The target was a MoaD/ThiS family protein from Micrococcales.

Target sequence: MDGTTTLTVRYFAAASASADCEQEVLTVPAAPTVGHVTAAVLAAHPGLEALLALCSVLADGRLLRDPDAPLDGATTVDVLPPFAGG

Starting nanobody, numbered sequentially along the chain: QVQLVESGGGSVQAGGSLRLSCAASGNTSSLIMMGWFRQGPGKEREGVASIITRDDTPYYTDSVKGRFTISQDNAKNTIYLQMNSLKPEDTAMYFCAGATGIVDFFYYNEDDFYWGRGTQVTVSS

This is the structural model for those sequences.
């Protein structure tokens, strides 16, 4: 009935620092959307909420903006905060 | 104020290999992503491979996975595309591209990129 799958989520730069990890495996619903992934990230790392809102999300290299966008079989999701000078 | 110069193109028989180089000059520290596009005869320009320069993270279009490898030498502000097991379908003008932010190489807006002049790759059967 309710299926789940796993994804590797990789955190870069400030997202890695805030999550205190570089990557992890998260459980999401089967046939996940971007919204399912961001919800799983937030559940694991509640302190990321403000930063995650500014991040680019790449699913196997596709830049996904719509929370309803499906991952279409992607197995790795990259969370990339904005690049700032510094 | 970024200039990109490709090299390494040429003619090769199917199954062969070529290595492309793209040297960046100018304000290269502003480049966040670099990569390769190609345009074959009668086709639209398409993204082939990209790399996030800070994190050394590569991405590839499906048709080249396992055959092409993108890499970089940050000391030389240069990226490379190693193309193995070449097929006639890989025949194209190959363009180096660079961006100052995170962009999608596979659903792209040309205005998001600095572009090189291109280098021709021809794969004969």
């Amino acid at each position: 009935m309710d299926g789940t799958t796993t994804l590797t989520v990789r955190y870069f730069a400030a997202a890695s620092a805030s999550a205190d990890c570089e990557q992890e495996v998260l459980t999401v619903p089967a046939a996940p959307t971007v919204g399912h992934v961001t919800a799983a990230v937030l559940a694991a790392h509640p302190g990321l909420e403000a930063l995650l809102a500014l991040c680019s999300v790449l699913a196997d290299g596709r830049l996904l903006r719509d929370p309803d966008a499906p991952l279409d079989g992607a197995t790795t999701v990259d969370v990339l905060p904005p690049f700032a000078g510094g | 104020q970024v200039q990109l110069v490709e090299s390494g193109g040429g003619s090769v028989q199917a199954g062969g290999s070529l290595r492309l180089s793209c040297a960046a000059s100018g304000n290269t520290s502003s480049l966040i992503m670099m990569g390769w596009f190609r345009q074959g005869p009668g086709k639209e320009r398409e993204g082939v491979a990209s790399i996030i320069t800070r994190d050394d993270t590569p991405y590839y279009t499906d048709s080249v996975k396992g055959r092409f490898t993108i890499s970089q030498d940050n000391a030389k502000n240069t990226i490379y595309l190693q193309m193995n097991s070449l097929k006639p379908e890989d025949t194209a003008m190959y363009f180096c591209a660079g961006a100052t932010g995170i962009v999608d190489f596979f659903y792209y807006n040309e205005d998001d990129f600095y572009w090189g002049r291109g280098t021709q790759v021809t794969v004969s059967s």

Every structure and binding outcome here was predicted by computer, and none was measured.

The first mutant combined D55->R and D104->I in the nanobody, and its predicted grip on the target was far looser than before. D55, in CDR2, had rested against the target's F12, while D104, in CDR3, had hydrogen-bonded to the backbone of the target's L63. An isoleucine side chain cannot make that bond, but the mutant had no reliable placement, and either change could have been responsible.

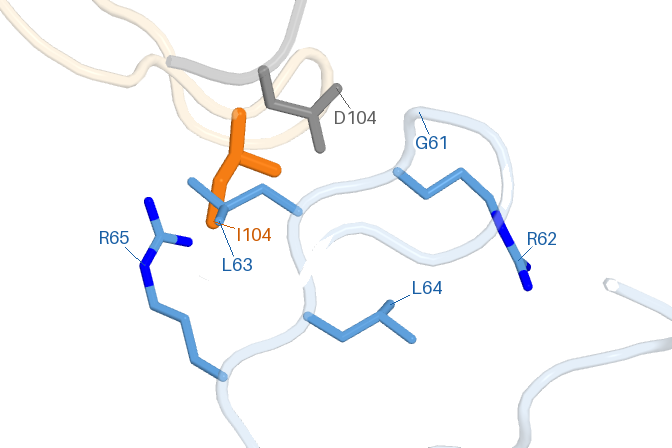
D104->I overlaid on the earlier pose, with the old side chain gray, the new one orange and target residues G61 to R65 blue. These views use one predicted model apiece and draw its polar contacts as dashes; the discussion ignores those that don't recur across predictions.

The F106->Y mutant was expected to bind much less strongly than the starting design. F106 had lain against the target's G61, and adding just a hydroxyl left the nanobody without a convincing binding position. The old contact did not explain so large an effect.

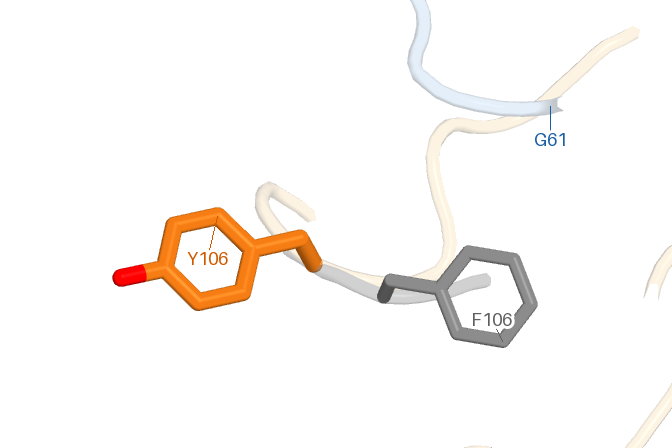
F106->Y overlaid on the earlier pose, beside the target's G61.

Binding-wise, the mutant with T57->L and F105->I was predicted to be improved. T57 had only grazed the target, whereas leucine settled against its F12, D78 and L80, plausibly because a longer, greasier side chain could reach that partly hydrophobic surface. Position 105 made no lasting contact before or after, and the binder's F106 slipped off the target's G61. Neither mutation was tested alone, and both went forward as the running best.

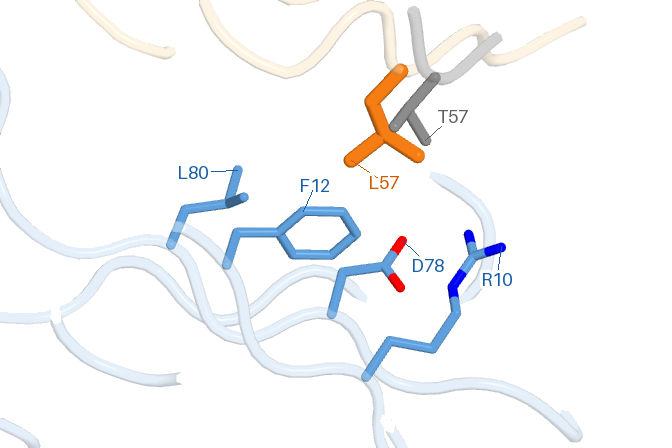
T57->L among the target's R10, F12, D78 and L80.

Here I52->R with L57->F sharply lowered predicted binding. I52 had touched the target's F83, and L57 its F12, D78 and L80. No trustworthy complex emerged, perhaps because a charge or a bulky ring fitted poorly among those side chains.

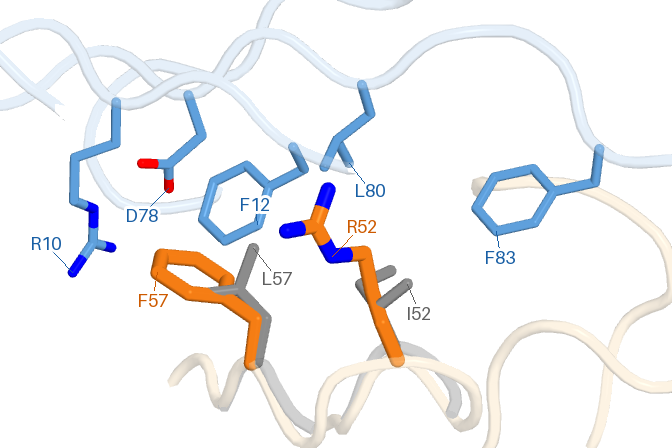
L57->F and I52->R overlaid on the earlier pose, near the target's F12, D78, L80 and F83.

After D55->F, computed binding to the target improved. Aspartate had contacted only the target's F12, but phenylalanine spread across F12, A13, L80 and F83. Replacing a charge with an aromatic ring likely suited this nonpolar patch, enough to outweigh losing the binder's R54 hydrogen bond to the target's P81 backbone and the binder's I102 contact with the target's L63. F55 joined the running best.

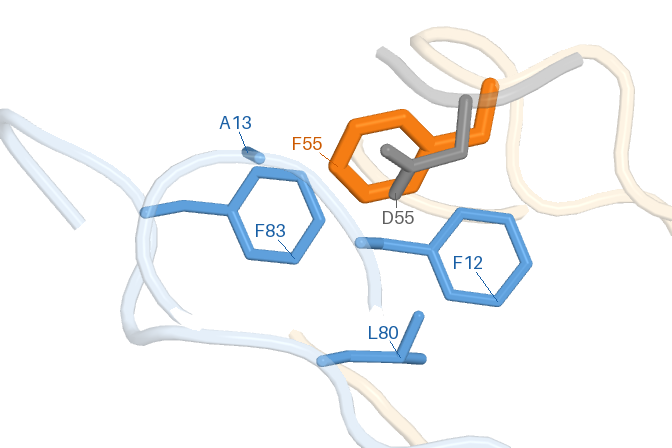
D55->F with the target's F12, A13, L80 and F83.

With R54->I and L57->M, the modelled grip was far looser than that of the running best. Position 54 still touched the target's F83, and methionine kept leucine's contacts with the target's F12 and D78 while also reaching L80. The contacts offered no clear reason for the drop.

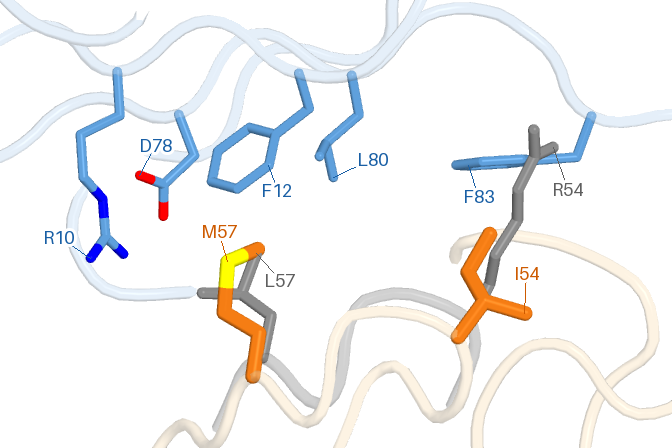
L57->M and R54->I near the target's F12, D78, L80 and F83.

The mutant carrying I32->W and D104->W was predicted to bind much less strongly. I32, in CDR1, had leaned on the target's F83, and D104 had met its R62 and the backbone of L63. The mutant could not be placed with confidence. Crowding by the tryptophans and loss of the aspartate's hydrogen bond were both possible causes.

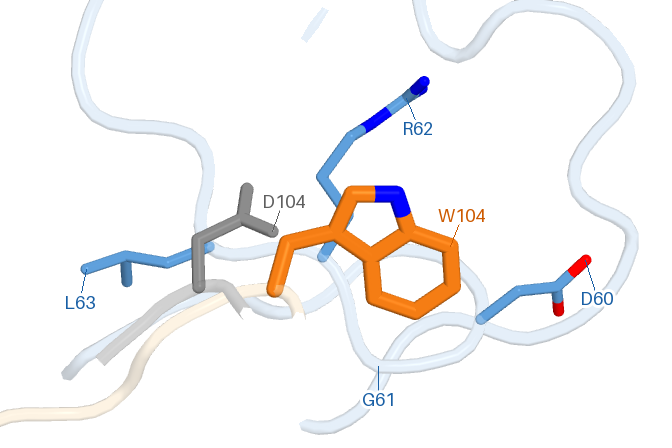
D104->W beside the target's D60, G61, R62 and L63.

In terms of predicted binding, the I52->M mutant was impaired. In the running best, I52 only brushed the target's L58, L80 and F83. Methionine made firmer contact with F83, but the binder's I102 came away from the target's S56, so a local gain may have cost some fit elsewhere.

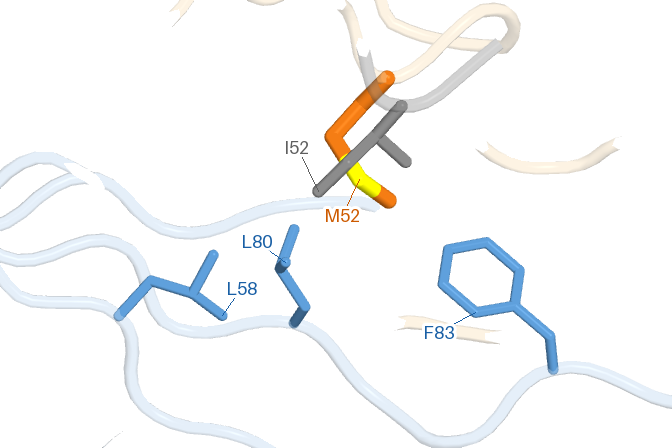
I52->M with the target's L58, L80 and F83.

On its own, L57->F greatly lowered computed binding. Leucine had nestled against the target's F12 and D78, and with phenylalanine there was no dependable binding arrangement. This mutation therefore did harm even without I52->R, suggesting that the site could not accommodate a broad, rigid ring.

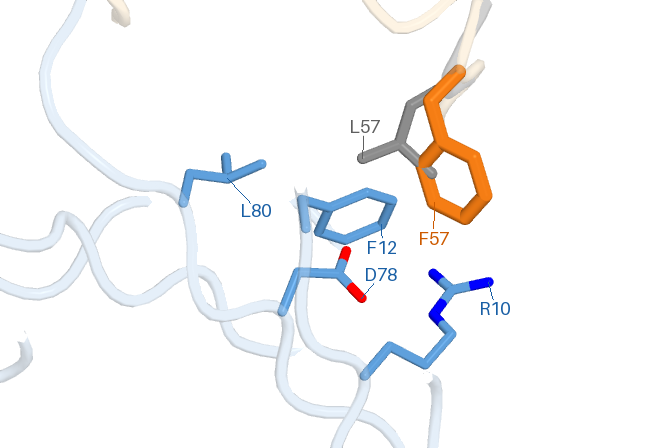
L57->F near the target's R10, F12, D78 and L80.

After R54->E and Y59->R, predicted binding to the target was reduced. Position 54 stayed on the target's F83. Y59, however, had covered the target's L58, D60, G61 and D78 and hydrogen-bonded to D78, and arginine retained only G61. Other contacts shifted both ways: the binder's F55, L57 and I102 gained partners, while I102 left the target's S56 and D104 let go of the target's R62 and its bond to L63.

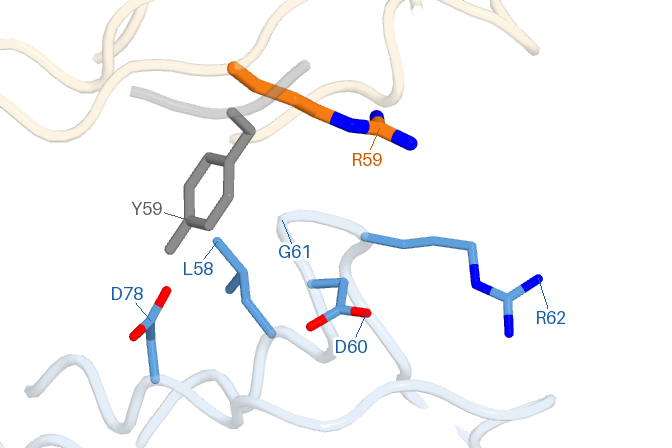
Y59->R among the target's L58, D60, G61, R62 and D78.

The I52->T and Y59->R mutant had a far looser predicted grip. It gave up the tyrosine's broad contact, put a smaller, polar residue at the lightly engaged position 52, and found no well-defined seat on the target. Y59->R had now appeared in two weaker mutants, though never alone.

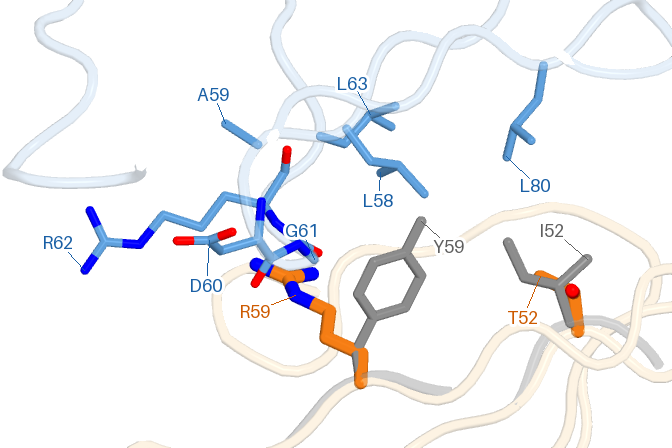
Y59->R and I52->T overlaid on the earlier pose, with target residues L58 to L63 and L80.

The mutant pairing P58->T with F106->Y was expected to bind more strongly. Position 58 had no persistent target contact in either form. F106 had been lying against the target's G61 again, and tyrosine instead met its R62. Elsewhere, the binder's I105 gained a backbone-to-backbone hydrogen bond with the target's G61, framework residue K65 formed a salt bridge with the target's D60, and L57 reached the target's L80.

Since F106->Y alone had fared badly in the starting design, its effect apparently depended on context. Removing the proline may have let CDR2 adjust, or the earlier mutations may have made room. Both changes entered the running best.

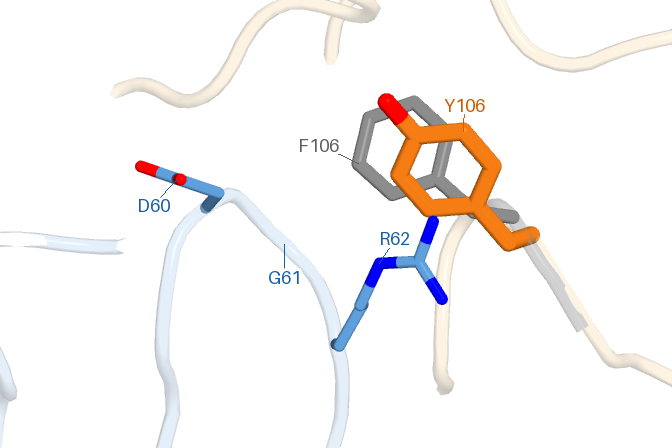
F106->Y beside the target's D60, G61 and R62.

Binding-wise, the I102->N and Y106->H mutant was severely impaired in the prediction. I102 had sat against the target's S56, L58 and F83, and Y106 against its R62. The mutant's position became uncertain, possibly because polar asparagine suited a largely hydrophobic site poorly, although histidine could also have contributed.

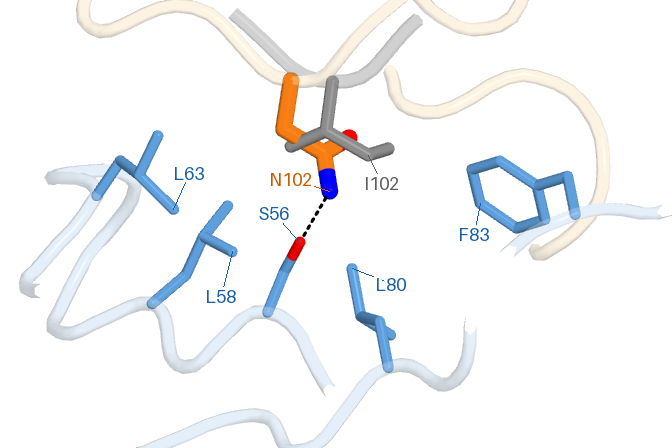
I102->N with the target's S56, L58, L63, L80 and F83.

Here Y106->G lowered modelled binding steeply. With no side chain, glycine lost the contact with the target's R62. The binder also lost Y59's packing against the target's D78, K65's salt bridge and D104's hydrogen bond, which suggested that the ring helped steady a wider stretch of the interface.

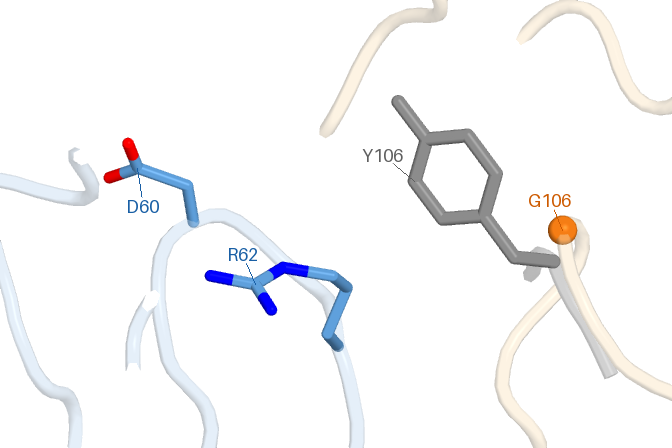
Y106->G near the target's D60 and R62.

After Y59->L, predicted binding was greatly reduced. Leucine touched the target's G61 and R62, but no longer its L58, D60 or D78, and had no hydroxyl for the hydrogen bond. The binder's D104 gained a salt bridge to the target's R62 but lost its bond to the L63 backbone, and the binder's K65 lost its salt bridge. Hydrophobicity alone seemed insufficient at position 59.

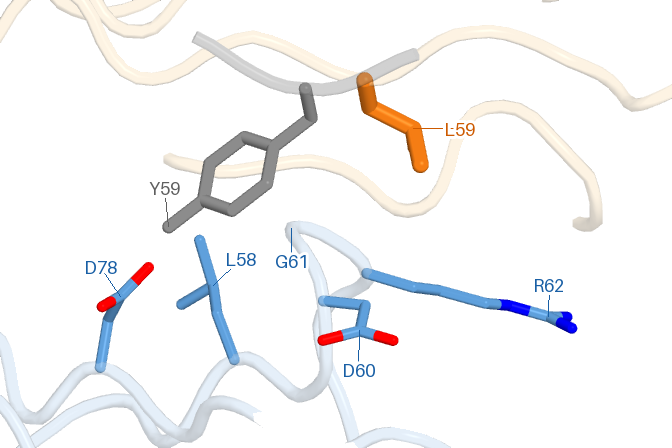
Y59->L among the target's L58, D60, G61, R62 and D78.

The F55->M mutant's computed grip was looser than that of the running best. Methionine still reached the target's F12, L80 and F83 but missed A13. A flexible chain probably covered this patch less fully than a flat ring.

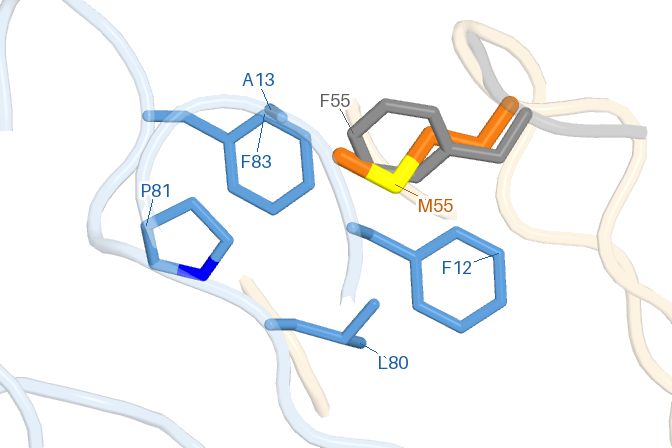
F55->M with the target's F12, A13, L80, P81 and F83.

The mutant with I32->L and Y106->H was predicted to bind far less strongly. Leucine preserved the contact with the target's F83, but histidine did not hold on to its R62. The binder's I105 lost both its packing and its hydrogen bond with the target's G61, and the binder's D62 ended up near the target's D60, where the negative charges may have repelled each other.

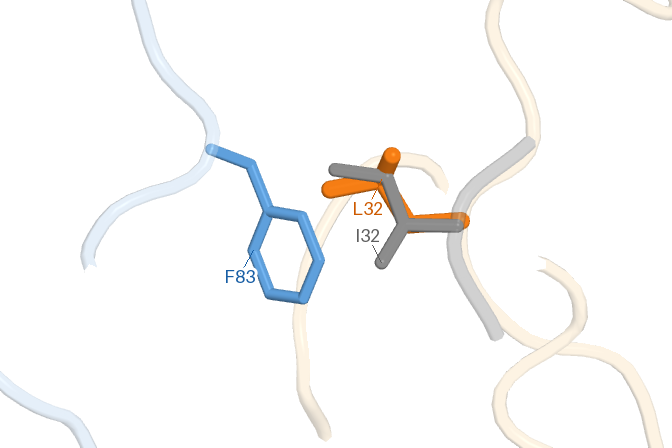
I32->L beside the target's F83.

As for predicted binding, the Y59->Q mutant was heavily impaired. Tyrosine had spanned the target's L58, D60, G61 and D78, and with glutamine no credible complex formed. Glutamine can make hydrogen bonds, so this result and the leucine one suggested that the site needed the ring's shape and reach along with a polar tip.

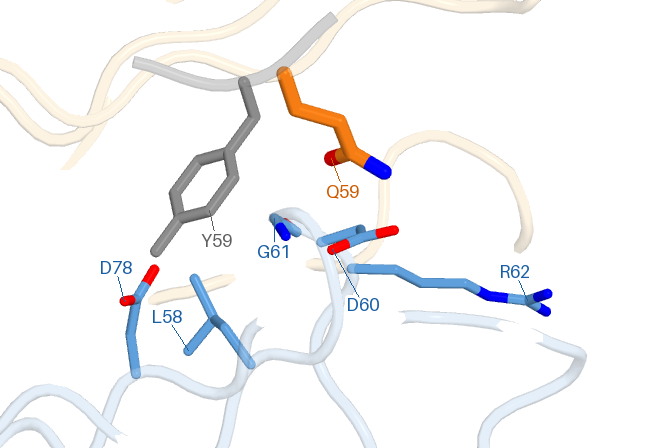
Y59->Q near the target's L58, D60, G61, R62 and D78.

L57->G lowered expected binding by a wide margin. It removed the side chain that had lain across the target's F12, D78 and L80, and the nanobody could no longer be reliably positioned. Lost packing and a floppier backbone were both plausible reasons.

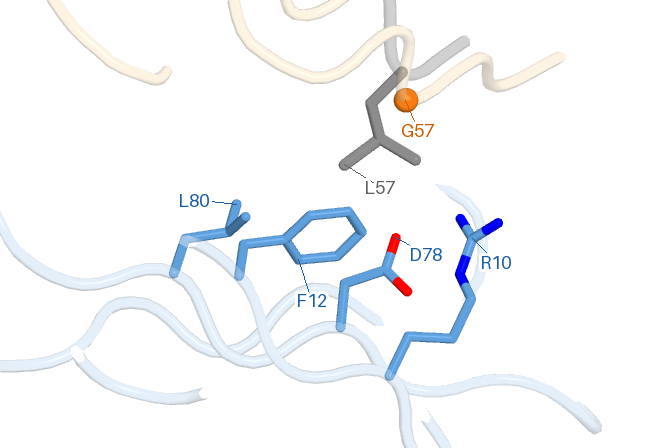
L57->G with the target's R10, F12, D78 and L80.

The best design overall carried D55->F, T57->L, P58->T, F105->I and F106->Y. It had a confidently modelled interface and was predicted to bind far better than the starting nanobody.

Its sequence: QVQLVESGGGSVQAGGSLRLSCAASGNTSSLIMMGWFRQGPGKEREGVASIITRFDLTYYTDSVKGRFTISQDNAKNTIYLQMNSLKPEDTAMYFCAGATGIVDIYYYNEDDFYWGRGTQVTVSS

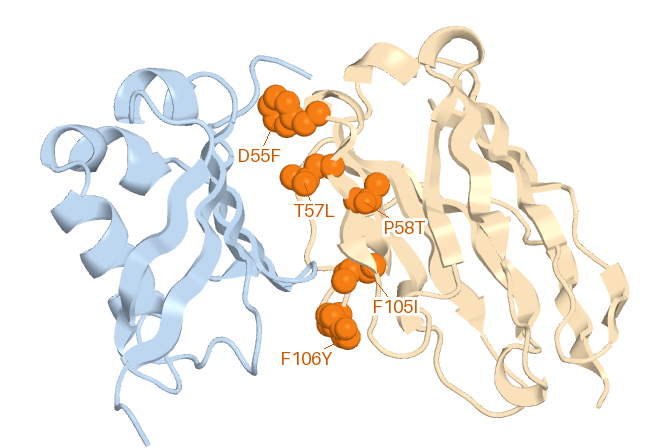
The whole final complex, with the target pale blue, the nanobody pale orange and the mutated side chains as orange spheres.

The predictions favored a binder that covered the target's F12, A13, L80 and F83 with well-fitted hydrophobic side chains. At binder position 55, phenylalanine beat both aspartate and methionine. At 57, mid-sized leucine did far better than phenylalanine or glycine. The binder's I32, R54 and I102 gathered around the target's F83, with I102 also reaching the target's S56 and L58, although these positions were only ever changed alongside others.

The predictions also favored specific polar contacts around the target's D60 to L63 stretch. Tyrosine at binder position 59 supplied broad packing and a hydrogen bond to the target's D78, and every mutant that replaced it fared worse. The binder's K65 paired with the target's D60, while its D104 side chain and I105 backbone bonded to the target's backbone at L63 and G61, respectively. Tyrosine at 106 lay against the target's R62, but was favored only in the company of the other retained mutations.

The changes to avoid, by these predictions, were glycine at binder positions 57 or 106, phenylalanine at 57, methionine at 52 or 55, and loss of the tyrosine at 59. Paired mutants also cautioned, less directly, against asparagine at 102, hydrophobic replacements at 104 and histidine at 106.